# Mutating a helical minibinder against an MgtE intracellular domain protein

The starting design is a 66-residue minibinder whose two helices lie against a largely helical surface of the target, a magnesium transporter MgtE intracellular domain-containing protein from Leptospirillum. All structures and outcomes here come from computational prediction, with nothing measured in an assay.

Target: MSNVSGLHALRFLGRALLFWLCLLFQQGMDSPTMALAGTSREPALSPDDRLALARKEEKRLLEIRQDLRRQIEMNRKIERAIDRDRKFAEKLESKKMQHLIAIYEKMAPRTAASQINIMPRKLVAVLIAGMNPRKASRIMRYVDPKVAVRITTDLTSRPVTVRDLKRSP

Starting binder: MDDISGLSPEELARAIEFYRELAIGFVDNMPRNAGSPNGPDDRAELMAALPRLLRRVAELERELRA

Folding the sequences together gives this model.
């Protein structure tokens, strides 16, 4: 019957991810910058110690990446069971903007990133928000860090602007 | 908070995936800047911004649960 209760499974998975990251981030994770920043003076460490530090940090980032991937895959199984017919409803947006988004989705991620680096902020936020999430992720990999932070700020500081509010029955 | 209260379950699930994918892109961006002149500062900014994405996911998950 409701074996694939997306609400139930989604709650559990989201809780686990958030709980783990909050634990790492709030209790000791402000230290990742500190542990790394602890080298802000001069590298008094031997080459072997520096290598070990770099490996530890890389491993931590890989663990975060793995966990996020796992959560996405679980969410997709639930989402697919619910949302087979939603594609049709998304035709409420401007066709011009949809066409522009499609062009950037087909572009190589590095090329798209280089253009996004110099694009007006408002256009970037709309392009990224309208893209397939996986494509947007690949582009974010290559954009300049300052641009990436700006995009994130724009997409998270504002309530859901998007889908908005526009009465899309 | 009422900014997301009108979203359907499908829209919420899609938004959750979207912000999780952005977070992965952030994590993947960090090592690419390791050798740049501003690398440490850029990495610190990315690390400081990552929780904002995760907080957004938590907000959406709470709304989906309601």
């Amino acid at each position: 019957m409701s074996n694939v209760s997306g609400l139930h499974a989604l709650r559990f998975l989201g809780r686990a991810l958030l709980f783990w990251l909050c634990l790492l981030f709030q209790q000791g994770m402000d230290s990742p910058t500190m542990a790394l920043a602890g080298t802000s003076r001069e590298p008094a460490l031997s080459p072997d110690d520096r290598l070990a530090l770099a490996r530890k940090e890389e491993k931590r980032l890989l663990e975060i990446r793995q966990d996020l991937r796992r959560q996405i895959e679980m969410n997709r199984k639930i989402e697919r069971a619910i949302d087979r017919d939603r594609k049709f409803a998304e035709k409420l947006e401007s066709k011009k903007m949809q066409h522009l988004i499609a062009i950037y989705e087909k572009m190589a991620p590095r090329t798209a990133a280089s253009q996004i680096n110099i694009m007006p902020r408002k256009l970037v936020a709309v392009l990224i928000a309208g893209m397939n999430p996986r494509k947007a992720s690949r582009i974010m990999r290559y954009v300049d860090p300052k641009v990436a932070v700006r995009i994130t700020t724009d997409l998270t500081s504002r309530p859901v602007t998007v889908r908005d509010l526009k009465r899309s029955p | 908070m009422d900014d997301i209260s009108g979203l359907s379950p499908e829209e919420l699930a899609r938004a959750i995936e979207f912000y999780r994918e952005l977070a992965i892109g952030f994590v993947d961006n960090m090592p690419r800047n390791a050798g740049s002149p501003n690398g440490p500062d850029d990495r610190a900014e990315l690390m400081a911004a990552l929780p904002r994405l995760l907080r957004r996911v938590a907000e959406l998950e709470r709304e989906l649960r309601a």

On the binder's first helix, Phe18, Leu22 and Phe26 cover mostly nonpolar target residues, including Ile128, Met140 and Leu155, while Tyr19 and Asn29 hydrogen-bond to the target's backbone. The second helix runs past the target's Pro145, Val149, Thr152 and Thr156. Each candidate is made from the best design so far, the incumbent, and compared with it. Mutated residues always belong to the binder.

## 1. Phe18→Trp

Built from the starting design, the Phe18→Trp candidate is predicted to be the weaker binder. Phe18 nestles among the target's Ile128, Ala129, Pro133 and Leu155, whereas the tryptophan version cannot be placed reliably. Tryptophan is also aromatic, so its extra bulk may be the problem.

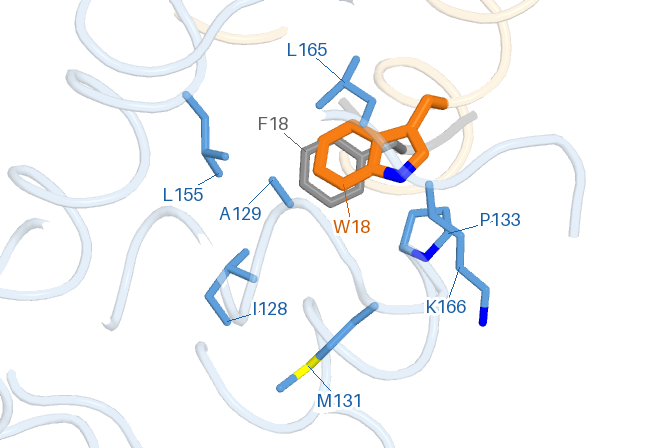
Phe18→Trp near target Ile128, Ala129, Pro133 and Leu155, with the old side chain gray, the new one orange and target residues blue. In every panel, a dashed line is a polar contact in that particular model; the text follows the consensus of the predictions, so the two can differ.

## 2. Arg43→Ala

What Arg43→Ala does to predicted binding is reduce it sharply. Arg43, on the second helix, forms a salt bridge with the target's Glu57. Alanine has neither the charge nor the reach to do that, which may be why no dependable complex emerges.

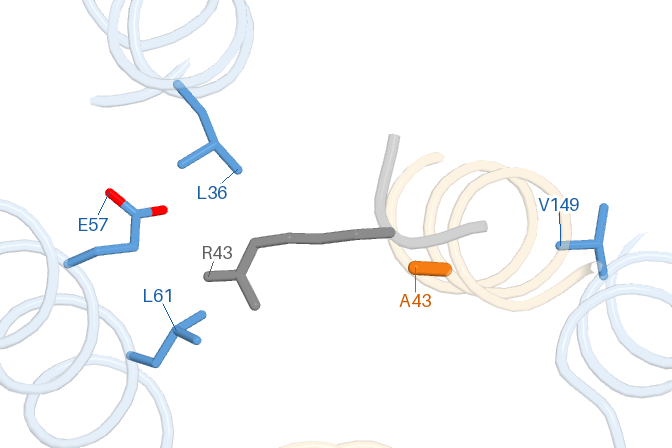
Arg43→Ala overlaid on the earlier pose, near target Glu57 and Leu61.

## 3. Ala58→Ser

For Ala58→Ser, the computed binding outlook is likely neutral. Neither side chain keeps a steady contact with the target from this spot on the second helix, so the added hydroxyl presumably has little to act on. The incumbent keeps alanine.

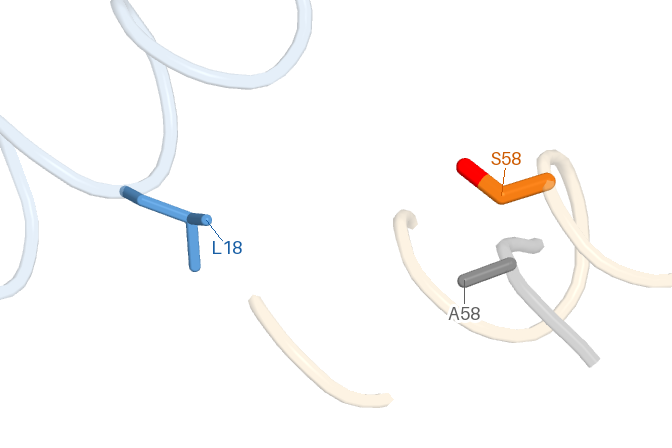
Ala58→Ser, shown with target Leu18.

## 4. Arg52→Tyr

As for Arg52→Tyr, the design ends up binding far worse in the prediction. Arg52 hydrogen-bonds to the target's Thr153 and leans against Thr156, and with tyrosine the binder's placement becomes uncertain. A rigid ring probably cannot follow the path that arginine's flexible chain takes to these threonines.

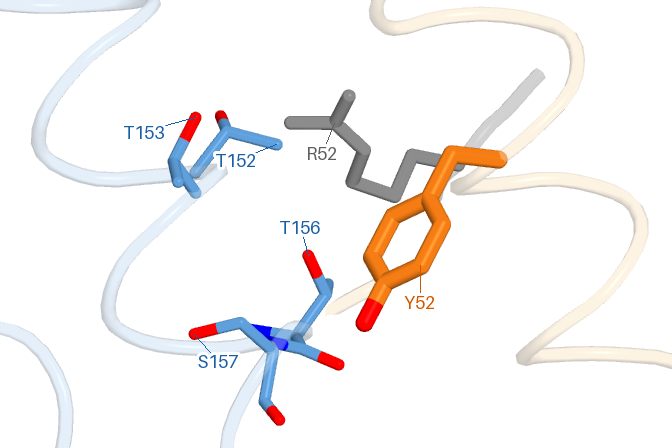
Arg52→Tyr overlaid on the earlier pose, near target Thr153 and Thr156.

## 5. Phe18→Ser

Made from the incumbent, Phe18→Ser is expected to be a much weaker binder. Small, polar serine replaces the ring that covers the target's Ile128, Pro133 and Leu155, and no convincing bound arrangement remains. Together with the tryptophan result, this suggests that the patch suits a hydrophobe about the size of phenylalanine.

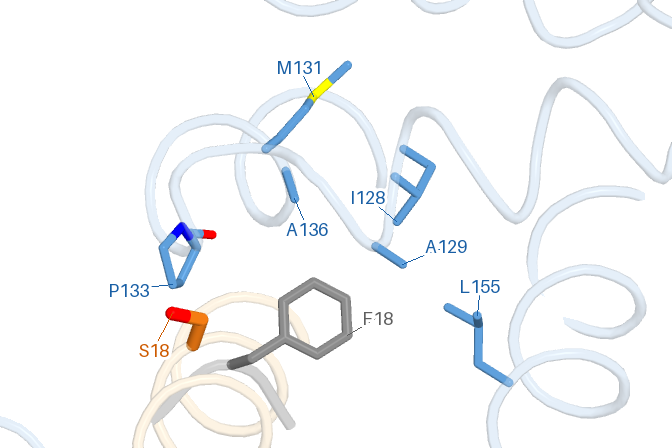
Phe18→Ser overlaid on the earlier pose, near target Ile128, Pro133 and Leu155.

## 6. Asp42→Lys

The modelled effect of Asp42→Lys is a large drop in binding. Asp42 rests against the target's Pro145, while the lysine version has no trustworthy placement. The next target residue is Lys146, so reversing the charge plausibly brings positive side chains too close together.

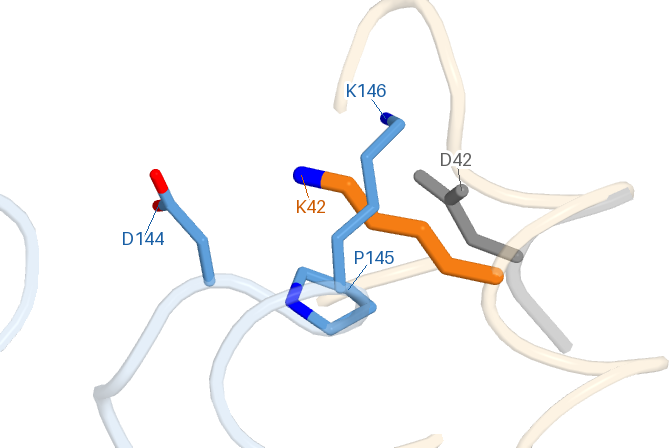
Asp42→Lys overlaid on the earlier pose, near target Asp144, Pro145 and Lys146.

## 7. Glu61→Gln

The predicted outlook for Glu61→Gln is likely no change in binding. Neither residue engages the target steadily from this late position in the second helix. Elsewhere, binder Asp3 loses its contact with target Pro159 at no apparent cost. The mutation is not carried forward.

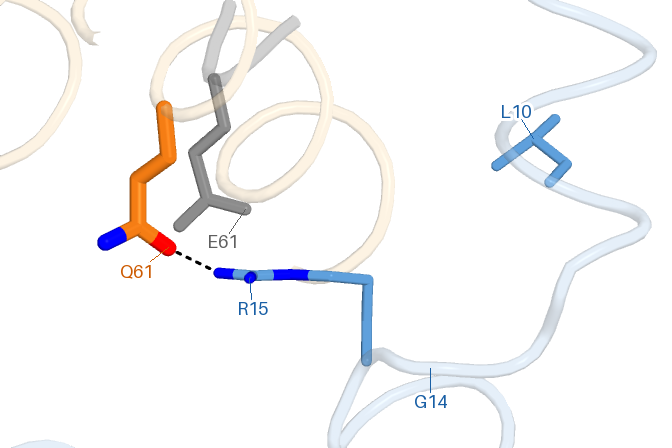
Glu61→Gln, shown with target Leu10, Gly14 and Arg15.

## 8. Leu7→Val

With Leu7→Val, computed binding ends up far worse. Leu7 lies in the loop before the first helix and only grazes the target's Val160 and Arg163, yet the valine version cannot be positioned with confidence. Such light contacts do not explain so large a loss.

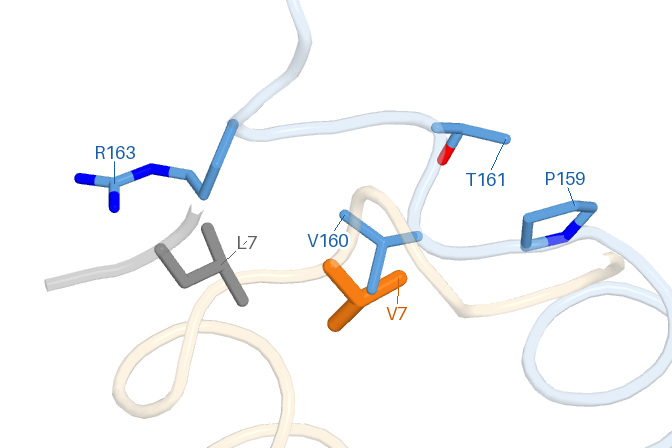
Leu7→Val overlaid on the earlier pose, near target Val160 and Arg163.

## 9. Glu11→Pro

The Glu11→Pro candidate is predicted to bind more weakly than the incumbent. Glu11 has no steady target contact here, but with proline the binding mode is unresolved. Proline lacks the backbone NH used in helical hydrogen bonds and restricts the backbone, so it may distort the start of the first helix.

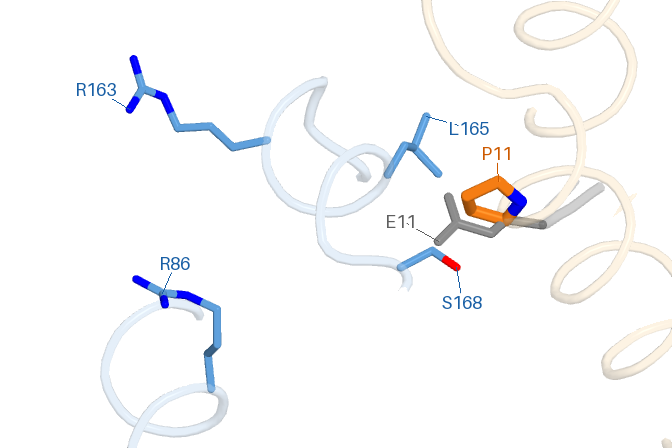
Glu11→Pro, shown with target Arg86, Arg163 and Leu165.

## 10. Phe26→Arg

What Phe26→Arg does to modelled binding is cut it severely. Phe26 sits against the target's Met140, Ala148, Val149 and Thr152, and arginine leaves no reliable complex. Burying a long, charged side chain on this mostly nonpolar surface is probably costly.

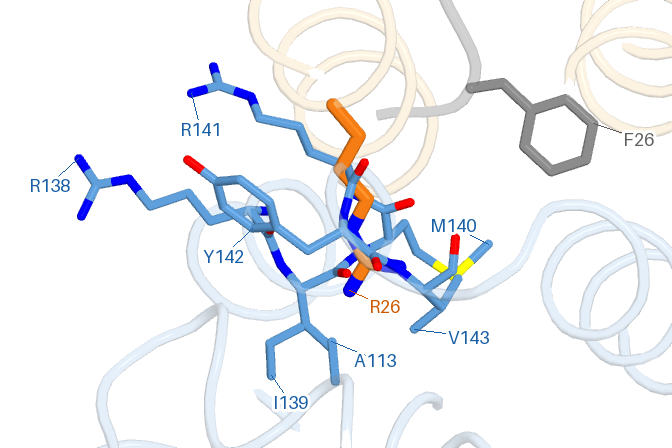
Phe26→Arg overlaid on the earlier pose, near target Met140, Arg141 and Val143.

## 11. Arg43→Val

For Arg43→Val, the computed binding outlook is strongly negative. Valine cannot reproduce the salt bridge to the target's Glu57, and the binder's position again becomes doubtful. Alanine and valine both fare badly, which points to a need for arginine's charge or length in this design.

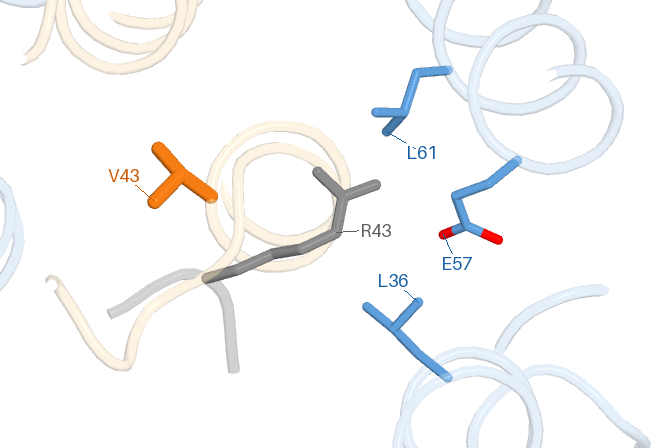
Arg43→Val overlaid on the earlier pose, near target Leu36, Glu57 and Leu61.

## 12. Asp28→His

As for Asp28→His, the design is predicted to bind better, and it becomes the incumbent. Asp28, on the first helix, forms salt bridges with the target's Arg65 and Arg141, whereas histidine simply lies against Arg141. The binder also shifts, and its Glu10 leaves the target's Ile82, Asp83 and Arg86.

Losing salt bridges is evidently affordable here. An imidazole ring can stack against arginine, and separating binder Glu10 from target Asp83 may relieve repulsion, but the shift makes the cause hard to isolate.

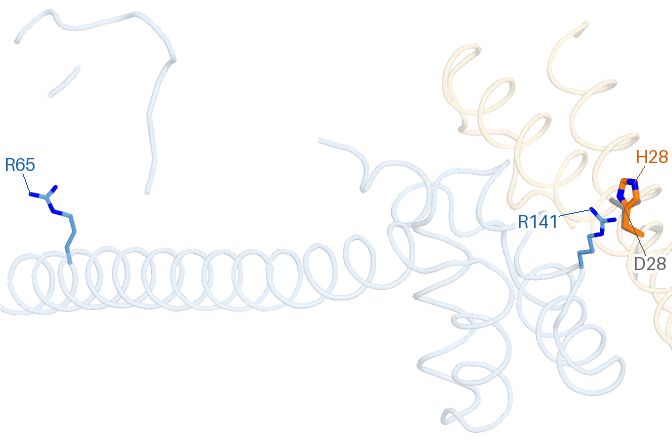
Asp28→His, shown with target Arg65 and Arg141.

## 13. Phe26→His

Built on the new incumbent, Phe26→His is a far weaker binder by prediction. Phe26 now touches the target's Met140, Ala148 and Thr152, while the histidine version finds no well-defined seat. Histidine keeps a flat ring but adds polar nitrogens, so a ring alone seems insufficient on this patch.

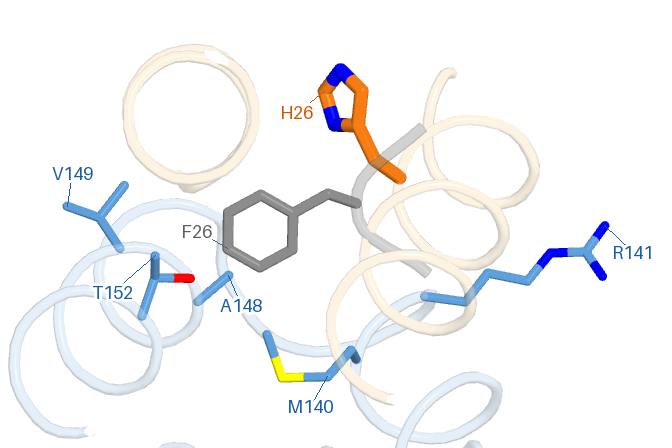
Phe26→His overlaid on the earlier pose, near target Met140, Ala148 and Thr152.

## 14. Glu11→Arg

The expected effect of Glu11→Arg is to reduce binding. In this incumbent, Glu11 touches the target's Val162, and arginine makes no lasting contact in its place. The binder shifts, parting its Leu7 from target Val162 and its Phe18 from target Leu165. Like proline, arginine may unsettle how this end of the binder meets the target's C-terminal stretch, here perhaps because that stretch is already rich in positive charge.

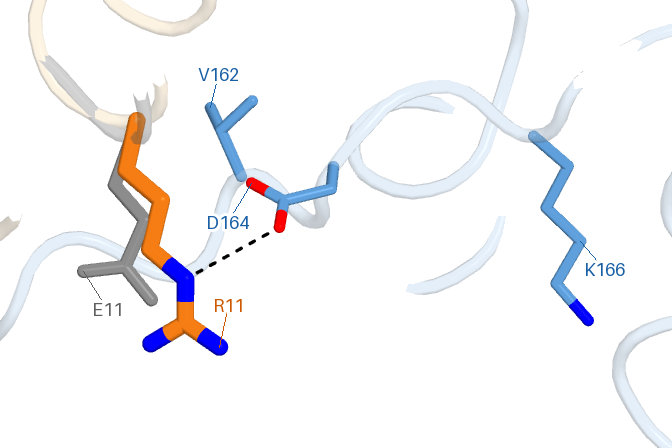
Glu11→Arg, shown with target Val162, Asp164 and Lys166.

## 15. Phe26→Tyr

The modelled outlook for Phe26→Tyr is a steep loss of binding. Tyrosine only adds a hydroxyl to the ring facing the target's Met140, Ala148 and Thr152, yet the complex can no longer be modelled with confidence. The site may have neither room nor a hydrogen-bond partner for that group.

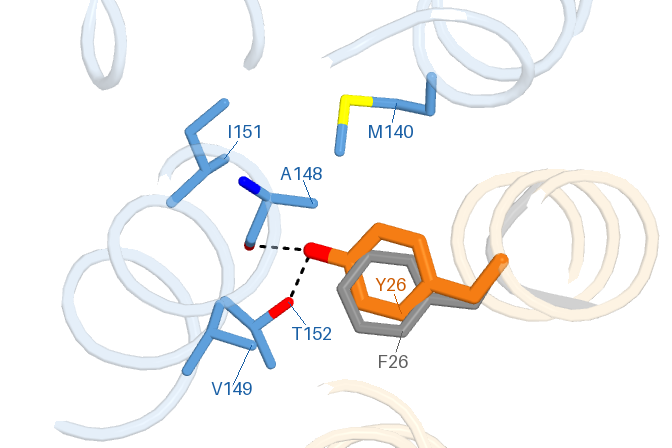
Phe26→Tyr, shown with target Met140, Ala148, Ile151 and Thr152.

## 16. Phe26→Val

With Phe26→Val, predicted binding ends up far better, and the mutation joins His28 in the incumbent. Valine only brushes the target's Met140 and Thr152 and gives up Ala148. Meanwhile the second helix gains contacts: binder Leu46 meets target Val149, and binder Arg52 and Leu53 meet target Thr156.

One reading is that phenylalanine props the surfaces apart, and a smaller nonpolar residue lets the second helix settle. That also fits arginine, histidine and tyrosine, all larger and more polar than valine.

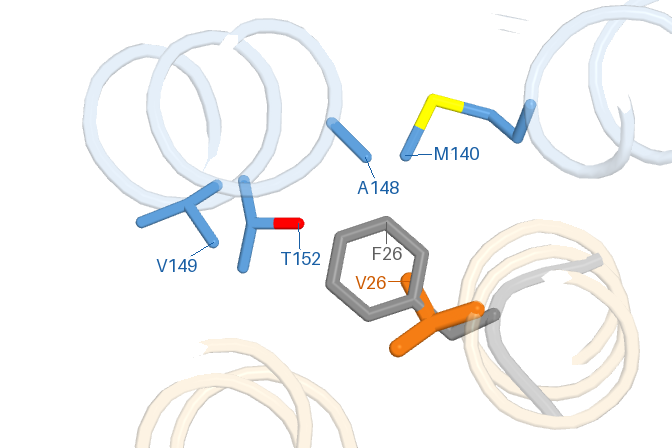
Phe26→Val, shown with target Met140, Ala148, Val149 and Thr152.

## 17. Leu22→Phe

Made from that incumbent, Leu22→Phe is computed to be a much weaker binder. Leu22 touches the target's Met140, and phenylalanine also reaches Ile128, Ile151, Thr152 and Leu155. Binder Leu46 gains target Ala148, but binder Asp3 and Arg32 lose target Pro159 and Arg141, respectively.

The contacts alone do not account for the drop. The ring may crowd the interface, a reminder that touching more of the target need not mean fitting it better.

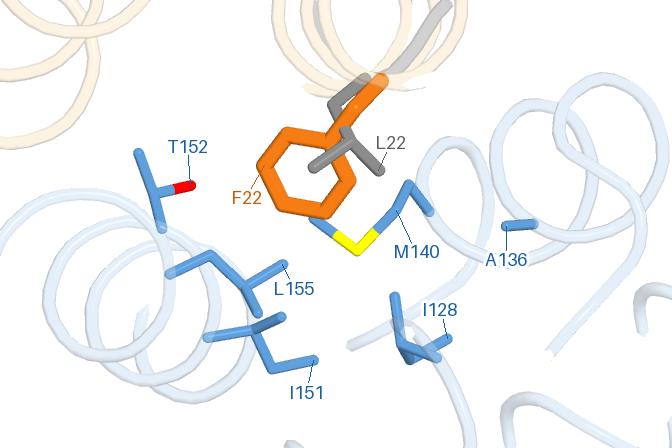
Leu22→Phe, shown with target Ile128, Met140, Ile151, Thr152 and Leu155.

## 18. Pro51→Asp

For Pro51→Asp, the predicted binding outlook is likely positive, and the mutation is carried forward. Neither residue holds a target contact, so the effect appears indirect. Binder Leu22 gains target Ala136, binder Arg14 comes against target Arg167 despite their like charges, and binder Arg52 and Leu53 lose target Thr156. Removing a proline from within the second helix may let it take a more regular shape, though these mixed changes do not establish that.

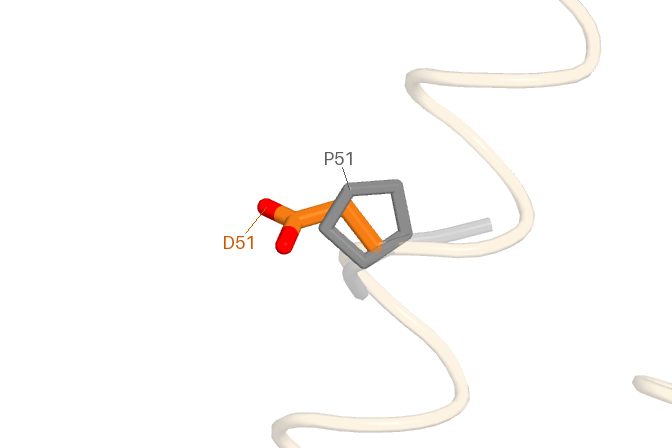
Pro51→Asp, with no target residue close enough to be drawn.

## 19. Arg56→Tyr

As for Arg56→Tyr, the design is expected to bind far worse. Arg56 lies along the target's Thr156 and hydrogen-bonds to the backbone of Thr156 and Arg158. With tyrosine there is no credible bound pose, probably because its hydroxyl cannot replace arginine's spread of hydrogen-bond donors.

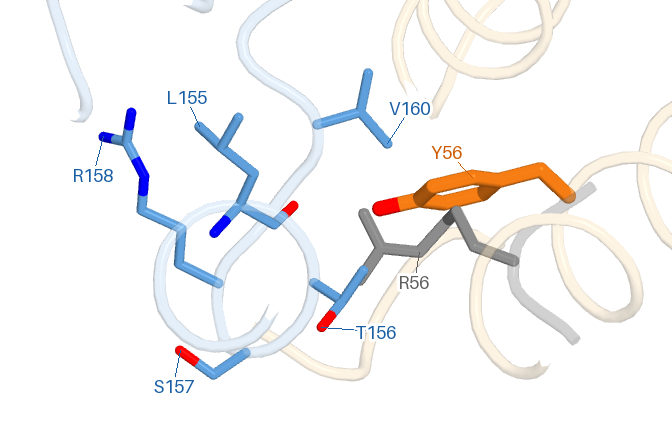
Arg56→Tyr overlaid on the earlier pose, near target Thr156 and Arg158.

## The resulting design and what the target wants

The best design carries Phe26→Val + Asp28→His + Pro51→Asp and is predicted to bind far better than the start.

Final binder: MDDISGLSPEELARAIEFYRELAIGVVHNMPRNAGSPNGPDDRAELMAALDRLLRRVAELERELRA

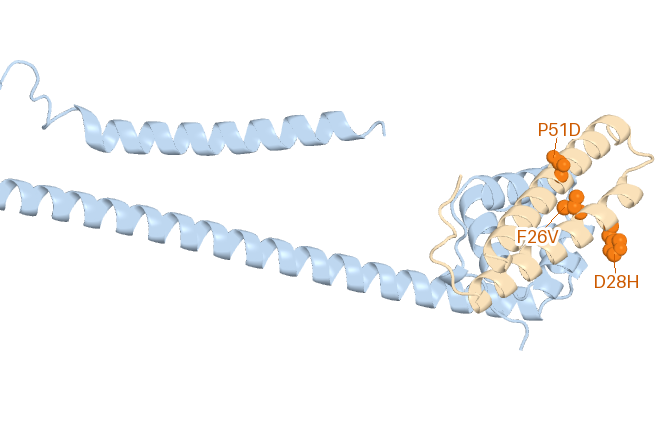
The final complex, with the target pale blue, the binder pale orange and the side chains that differ from the start as orange spheres.

The predictions favor a nonpolar center with carefully sized side chains: binder Phe18 against target Ile128, Pro133 and Leu155, binder Leu22 against target Ala136 and Met140, and a compact valine at position 26. Larger rings at 18 or 22 are disfavored, as are polar replacements at 18 or 26.

Around that center, they favor binder His28 against target Arg141, and arginines at binder positions 52 and 56 for hydrogen bonds to target Thr153 and the nearby backbone. An acidic residue suits position 42, since binder Asp42 and Glu45 both form salt bridges with target Lys146 in the final model. Binder Tyr19 and Asn29 keep their hydrogen bonds to the target's backbone, although no candidate tests them.

Away from the main contacts, the predictions prefer aspartate to proline at binder position 51. They also argue against assuming that peripheral binder residues are free to change: every replacement tried for Leu7, Glu11 or Arg43 lowers computed binding, even though Arg43 has no steady target contact in the final complex.